# Editing an antibody Fv against a discoidin domain-containing protein

The antibody covered a patch of loops and short stretches of strand on a discoidin domain-containing protein from Actinomycetes. This surface mixed exposed aromatic rings and glycine-rich backbone with scattered charges. All structures and outcomes here were computed, and none was measured in an assay.

Target sequence: MYSVSRANDADPNSYWESANNAFPQSLGADLGSQTTVSRLVLRLPAGWGARTETLSVLTSTDGNSWSTAKASAGYGFDPATGNTVTVTFPATSARHLRVTFTGNTGWPAAQLSDIQAYAS

Starting Fv: VH: EVQLVESGGGLVKPGGSLKLSCAASGFTFSRLEMSWVRQSPEKRLEWVAEVNPSGSNKYYPDTLTGRFTISRDNAKNTLYLEMTSLRSEDTAMYYCASQEGSKQYWGQGTLVTVSA VL: DIVMTQSPSSLAVSVGEKVTMSCRSSQSLLTDDGLYSILAWFQQKPGQSPKMLIYWASKRASGVPDRFTGSGSGTDFTLTISSVQAEDLAVYYCKQDQYPHTFGGGTKLEIK

Predicted starting complex, target first:
């Protein structure tokens, strides 16, 4: 497991927010070494109302050449399931991750509380 | 029990200003976004403004940008709407609102009447 | 801005009857992946503020009776009350949650 967030701390109510009306916006992570990744778990604060965010996942081994691991799609953050979304893609060896946001129905900016990356 | 109580409405002439308040209780105010919604005499509902939990980021429809300012004081659990350059079309019941999980909280509203 | 059109503007039914009402948007409310329609339904009883009944077109908000059902996708949406009760006397609004948020004009439900 690997966790990346602008508000990366133990507070589940902390979150990162991009500038308004400035999509696309991206959040990157460096895993420190080449690592097998097949799944991201993304979270917003559990008490927030439902929203969808439109996002894609890109990976890179060297930080210069990027591949799309998951094409852009809408993801429902639903308080009924803890505002937690799982994004799965074919296992790939990567050092660098990029999540690129193009929409949010809850606020006109990208928002995220936590990212966790998994090999399986 | 959650309560949202608006105040500060009244009669004002065109071109005037008002500042509305909304006192919140029964939930953790600082963790939730807050908004203002108005309802005209014709019963039309219109979103007016929203502010993020910290108060650092705000958003308005284009038609109200520059005239209305949303703000919040998390130490006092209070939401505000400052309205300037008021017009007769701004006559409405003004509600504050929030959402926690799948529940929405609304106050009972405060009436603003803009009339010569 | 996305225009939300509701029909009928009003209707009257007897307790126990089934009611349907429509909401149409000027643009698709479906997310790019086709999984979500970003539409909510609200109930406003006389003298009260609005209350959310349905979000994402078909999900009931907490505490909402199961006689309220939302359906539809994209541009055409329906709210159904399977067996109307006297307490359902209200105006019903749809709301789309893309920016800027917009509401329909409402459907007034009266009880005979």
């Amino acid at each position: 497991m690997y966790s990346v967030s602008r508000a990366n701390d133990a507070d589940p109510n902390s979150y990162w927010e991009s500038a308004n009306n400035a999509f696309p916006q991206s959040l990157g992570a460096d895993l420190g070494s080449q690592t097998t990744v097949s799944r991201l778990v993304l979270r917003l604060p559990a008490g927030w109302g439902a929203r969808t965010e439109t996002l894609s996942v890109l990976t890179s081994t060297d930080g210069n050449s990027w591949s799309t691991a998951k094409a852009s799609a809408g993801y429902g953050f639903d308080p009924a399931t803890g505002n937690t979304v799982t994004v799965t893609f074919p296992a790939t060896s990567a050092r660098h991750l990029r999540v690129t946001f193009t929409g949010n129905t809850g606020w006109p900016a990208a928002q995220l509380s936590d990212i966790q990356a998994y090999a399986s | 029990e959650v309560q949202l109580v608006e105040s500060g409405g009244g009669l004002v002439k065109p071109g005037g200003s008002l500042k509305l308040s909304c006192a919140a209780s029964g939930f953790t105010f600082s963790r939730l976004e807050m908004s203002w919604v108005r309802q005209s005499p014709e019963k039309r509902l219109e979103w007016v403004a929203e502010v993020n939990p910290s108060g650092s980021n705000k958003y308005y429809p284009d038609t109200l940008t520059g005239r209305f300012t949303i703000s919040r004081d998390n130490a006092k659990n209070t939401l505000y709407l400052e309205m300037t350059s008021l017009r007769s079309e701004d006559t409405a019941m003004y509600y504050c609102a929030s959402q926690e999980g799948s529940k929405q909280y609304w106050g009972q509203g405060t009436l603003v009447t803009v009339s010569a | 801005d996305i225009v939300m059109t509701q029909s009928p503007s009003s209707l009257a039914v007897s307790v126990g009857e089934k009611v349907t009402m429509s909401c149409r948007s000027s643009q698709s409310l479906l997310t790019d992946d086709g999984l979500y329609s970003i539409l909510a339904w609200f109930q406003q009883k006389p003298g009260q503020s609005p209350k959310m009944l349905i979000y994402w077109a078909s999900k009931r908000a907490s505490g909402v009776p199961d006689r309220f059902t939302g359906s539809g996708s994209g541009t055409d949406f329906t709210l159904t009350i399977s067996s109307v009760q006297a307490e359902d006397l209200a105006v019903y609004y749809c709301k789309q949650d893309q920016y800027p948020h917009t509401f329909g004009g409402g459907t007034k439900l009266e009880i005979k």

HC and LC mark the antibody's heavy and light chains, each numbered sequentially; residues without either label belong to the target. The starting design was the first lead.

1. Carrying HC Glu33Ala + LC Tyr36Gln, the modelled complex appeared less stable than the starting lead. In CDR-H1, alanine gave up a salt bridge to Arg51. In CDR-L1, tyrosine had lain against Thr52, Tyr75 and Gly76 and hydrogen-bonded to the Gly76 backbone, whereas glutamine only bonded to Thr52. Either loss could have mattered.

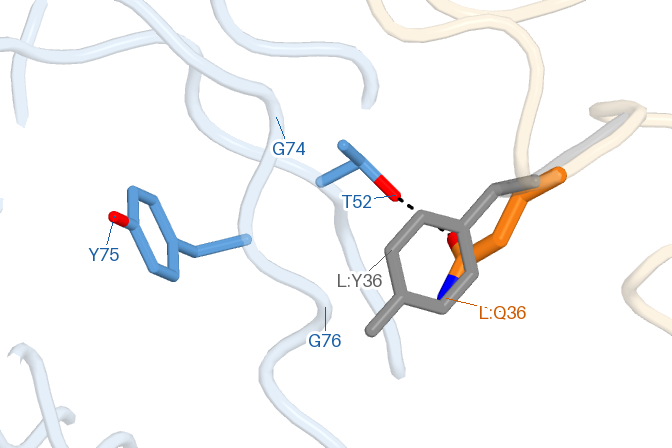
LC Tyr36Gln beside Thr52, Gly74, Tyr75 and Gly76, with the old side chain gray, the new one orange and target residues blue. In every panel, a dashed line is a polar contact in that particular model; the text goes by what most predictions agree on, which may be fewer bonds.

2. There was reason to expect that HC Tyr59Phe + HC Glu100Leu made binding neither stronger nor weaker. Without its hydroxyl, the CDR-H2 ring left Asn21 but still rested on Pro108. In CDR-H3, leucine only grazed Gly47, as glutamate had. The lead stood.

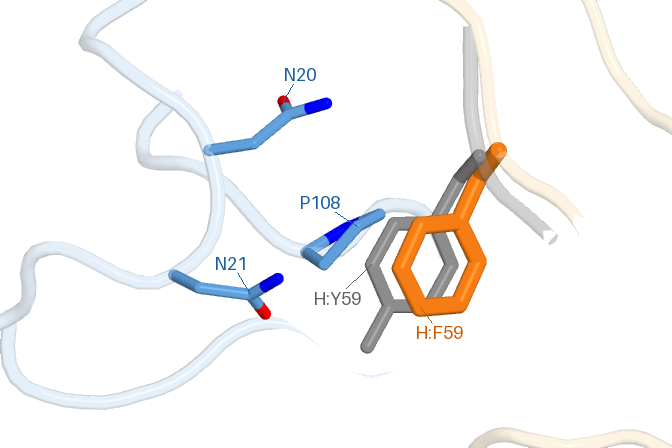
HC Tyr59Phe near Asn20, Asn21 and Pro108.

3. With LC Ile38Val, the predicted complex seemed just as tightly bound, and the lead was unchanged. Both branched side chains met Thr105 from CDR-L1, so isoleucine's extra carbon apparently added little.

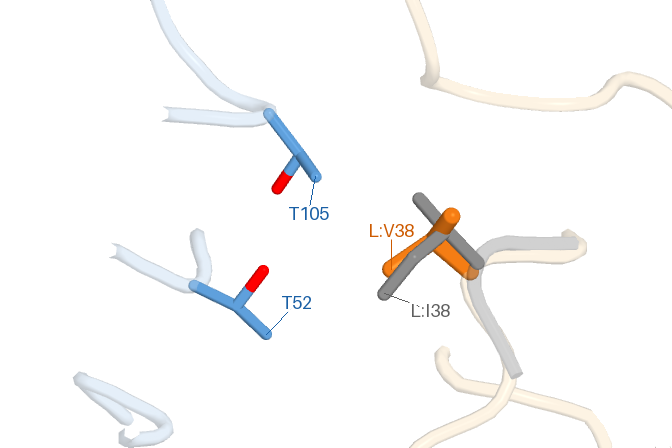
LC Ile38Val near Thr52 and Thr105.

4. Carrying HC Glu33Gln, the modelled complex appeared more stable than the current lead. The salt bridge to Arg51 became a hydrogen bond, and another formed to the Gly106 backbone. Glutamine has glutamate's reach but can donate as well as accept hydrogen bonds, which probably suited this spot. This design became the lead.

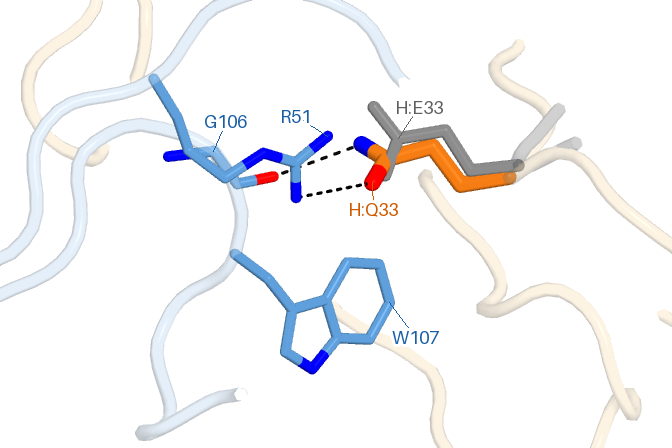
HC Glu33Gln among Arg51, Gly106 and Trp107.

5. Binding was expected to be neither stronger nor weaker with HC Tyr59Ile + LC Asp33Ser. Isoleucine traded Asn21 for Trp107 and stayed on Pro108. In CDR-L1, serine lost touch with Ala73 but preserved the hydrogen bond to the Gly74 backbone. Both seemed adequate substitutes, and the lead stood.

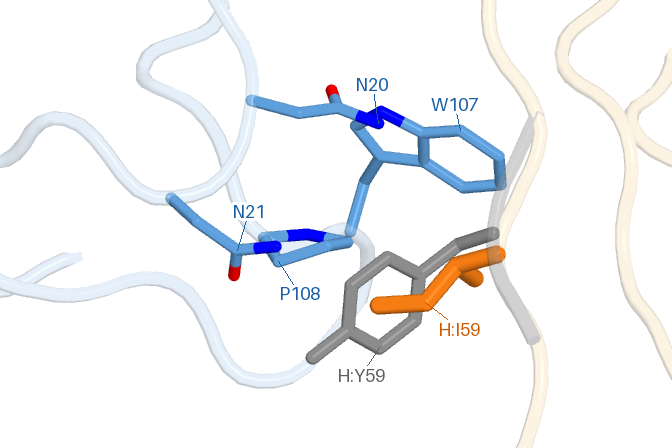
HC Tyr59Ile near Asn20, Asn21, Trp107 and Pro108.

6. With HC Arg31Lys + LC Thr31Asp, the predicted complex seemed more loosely bound, and the pair was dropped. In CDR-H1, lysine exchanged contact with Asn13 for a salt bridge to Asp11. In CDR-L1, aspartate scarcely reached Thr52, where threonine had packed. Nearby, LC Tyr36 lost Thr52 and its bond to Gly76, suggesting that the added charge unsettled this already acidic loop.

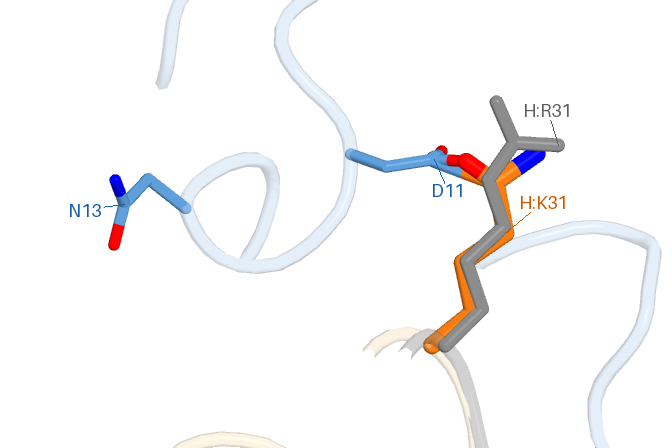
HC Arg31Lys near Asp11 and Asn13.

7. Carrying LC Gln98Trp + LC Tyr99Trp, the modelled complex appeared more stable than the current lead. In CDR-L3, LC Trp98 leaned on Thr105, where glutamine had made no lasting contact. LC Trp99 still covered Thr105 through Pro108, but its hydrogen bonding shifted from the backbone of Gly106 to that of Asn104 and Thr105. HC Tyr59 also gained a bond to Asn21. The broader rings plausibly covered this loop better, though their contributions could not be separated. Both entered the lead.

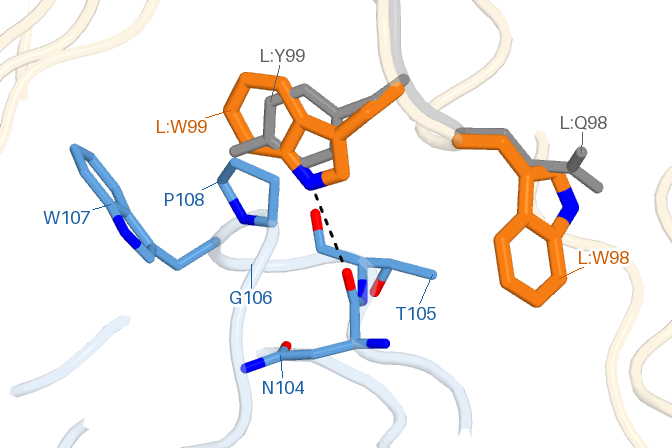
LC Gln98Trp + LC Tyr99Trp along the loop from Asn104 to Pro108.

8. There was reason to expect that HC Gln33Asp + LC Lys59Tyr made binding much weaker. Aspartate, a carbon shorter than glutamine, touched Trp107 but bonded to neither Arg51 nor Gly106. In CDR-L2, tyrosine merely brushed Asp78, lysine's former salt-bridge partner. Polar anchors on both chains had gone together, which may explain the size of the drop. The lead was retained.

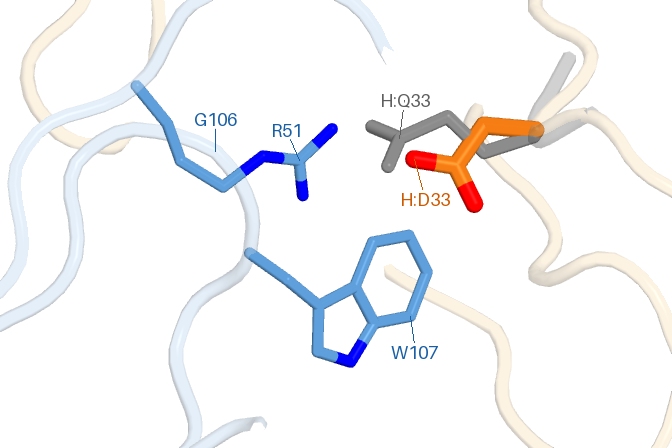
HC Gln33Asp near Arg51, Gly106 and Trp107.

9. With HC Arg31Lys alone, the predicted complex seemed just as tightly bound, so the lead stood. Lysine kept the contact with Asn13 and the bond to Trp48, which used the antibody's backbone. This pointed to LC Thr31Asp as the likelier liability in round 6.

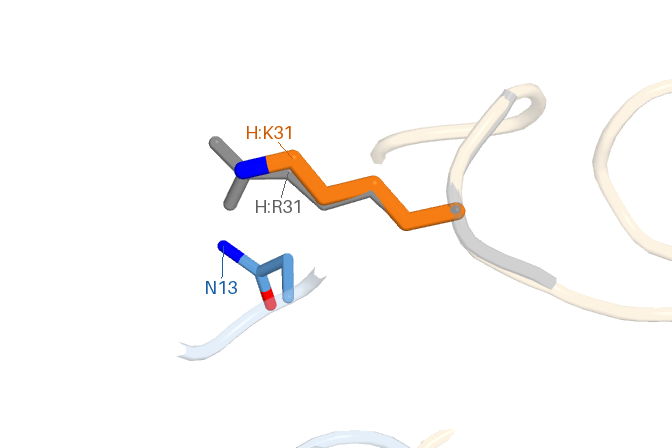
HC Arg31Lys beside Asn13.

10. Carrying LC Asp33Arg + LC Tyr36Asn, the modelled complex appeared less stable than the current lead, which was kept. Neither new residue held a steady contact. Aspartate's bond to the Gly74 backbone vanished, as did tyrosine's cover of Thr52 and Gly74 through Gly76. Asparagine was probably too small and polar to lie across that strand.

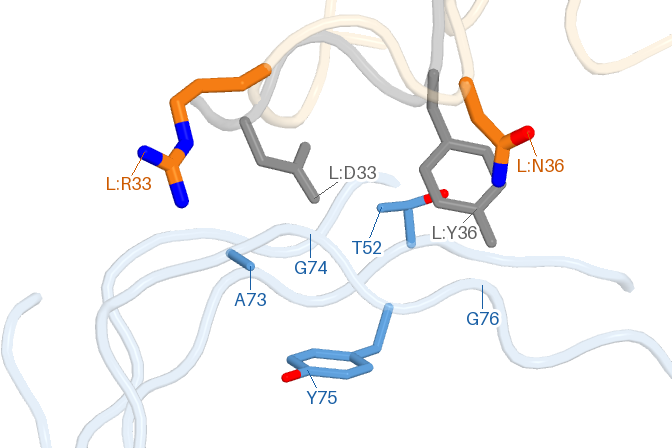
LC Asp33Arg + LC Tyr36Asn near Thr52 and Ala73 through Gly76.

11. Binding was expected to weaken with HC Asn52Ala + HC Glu100Asn, and neither edit was kept. In CDR-H2, alanine still touched Trp107 but could not hydrogen-bond to Glu17, and nearby HC Asn57 lost its bond to Asn20. HC residue 100 remained peripheral, so the disrupted CDR-H2 network was the likelier cause.

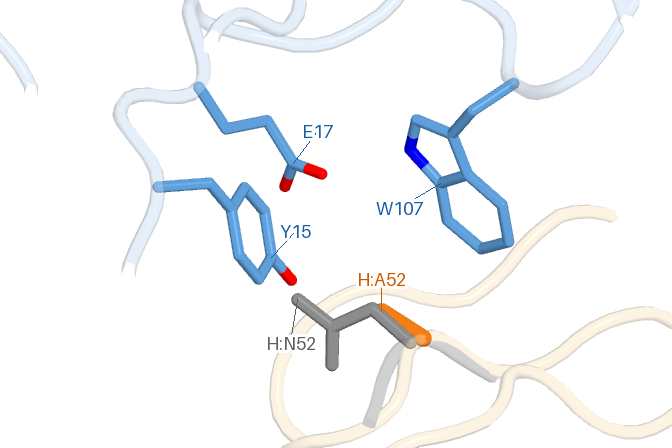
HC Asn52Ala near Tyr15, Glu17 and Trp107.

12. With HC Tyr59Phe + LC Ile38Met, the predicted complex seemed more loosely bound, leaving the lead in place. Phenylalanine lost the hydrogen bond to Asn21 but still lay against it and Pro108. Methionine met Thr52 and Thr105, just as isoleucine did in this lead. These small changes did not clearly explain the decline.

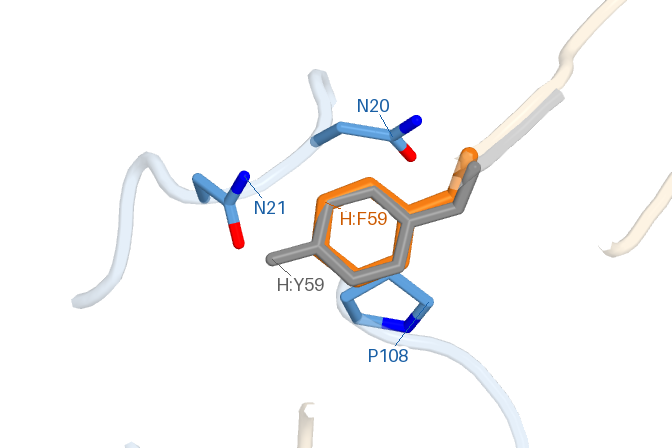
HC Tyr59Phe beside Asn20, Asn21 and Pro108.

13. Carrying HC Arg31Lys + HC Tyr59Val, the modelled complex appeared as stable as the current lead, which stood. Lysine again preserved arginine's contacts, while valine left Asn21 and nestled against Trp107 and Pro108. The Asn21 bond thus looked dispensable, casting some suspicion on LC Ile38Met in round 12.

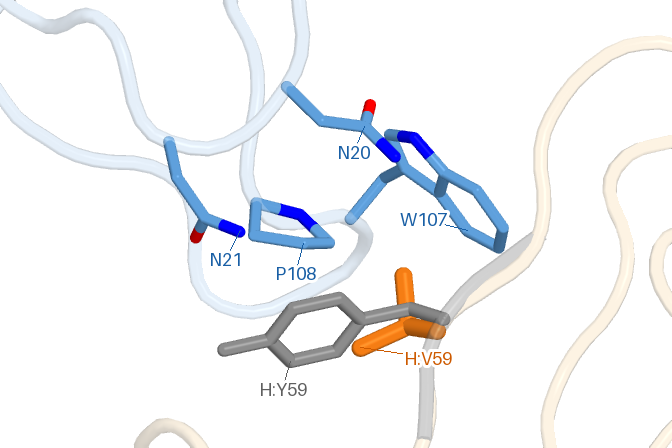
HC Tyr59Val near Asn20, Asn21, Trp107 and Pro108.

14. There was reason to expect that HC Asn57His + LC Tyr36Met made binding stronger. Histidine gave up Asn20, kept the Glu17 hydrogen bond and Trp107 contact, and also packed against Glu17. Methionine covered Thr52, Gly74 and Gly76, losing Tyr75 and the bond to Gly76. Elsewhere in CDR-L1, LC Thr31 met Thr54 and Gly74, and LC Asp32 bonded to Ser72. A flexible nonpolar side chain may have let that loop settle closer, but neither edit was tested alone. Both joined the lead.

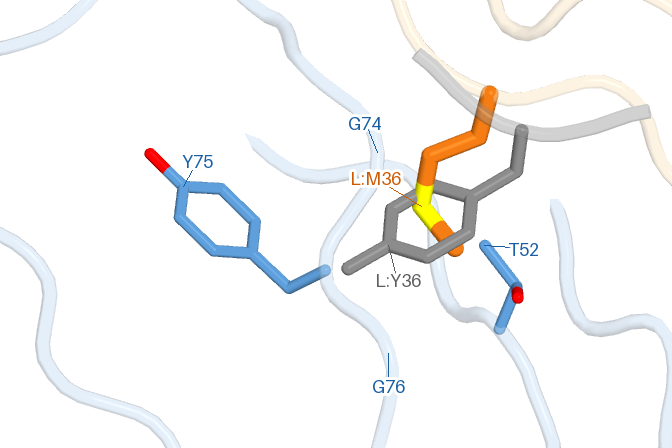
LC Tyr36Met beside Thr52, Gly74, Tyr75 and Gly76.

The best design overall carried HC Glu33Gln + HC Asn57His + LC Tyr36Met + LC Gln98Trp + LC Tyr99Trp. It was predicted to bind far better than the start, with a confidently modelled interface.

Final Fv: VH: EVQLVESGGGLVKPGGSLKLSCAASGFTFSRLQMSWVRQSPEKRLEWVAEVNPSGSHKYYPDTLTGRFTISRDNAKNTLYLEMTSLRSEDTAMYYCASQEGSKQYWGQGTLVTVSA VL: DIVMTQSPSSLAVSVGEKVTMSCRSSQSLLTDDGLMSILAWFQQKPGQSPKMLIYWASKRASGVPDRFTGSGSGTDFTLTISSVQAEDLAVYYCKQDWWPHTFGGGTKLEIK

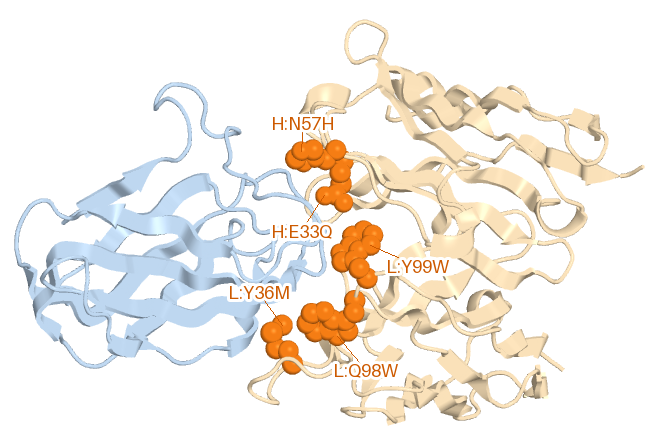
The whole final complex, with the target pale blue, the antibody pale orange and side chains that differ from the start as orange spheres.

Against this target, the predictions favored tryptophans at LC 98 and 99 over the Asn104 to Pro108 loop, and glutamine at HC 33 to link Arg51 with Gly106. They also favored hydrogen-bond donors at HC 52 and 57 facing Glu17, sizeable, largely nonpolar cover at LC 36, and a small polar residue at LC 33 for the Gly74 backbone. Lysine at LC 59, paired with Asp78, looked worth preserving. HC 59 accepted several hydrophobic shapes against Pro108, HC 31 either arginine or lysine, and LC 38 either isoleucine or valine.

The predictions argued against shortening HC 33, placing amides at LC 36 and removing the polar partners of Glu17 or Asp78. Aspartate at LC 31, arginine at LC 33 and methionine at LC 38 were also suspect. Each of these cautions came from paired edits, so they are less certain than the preference for HC Gln33.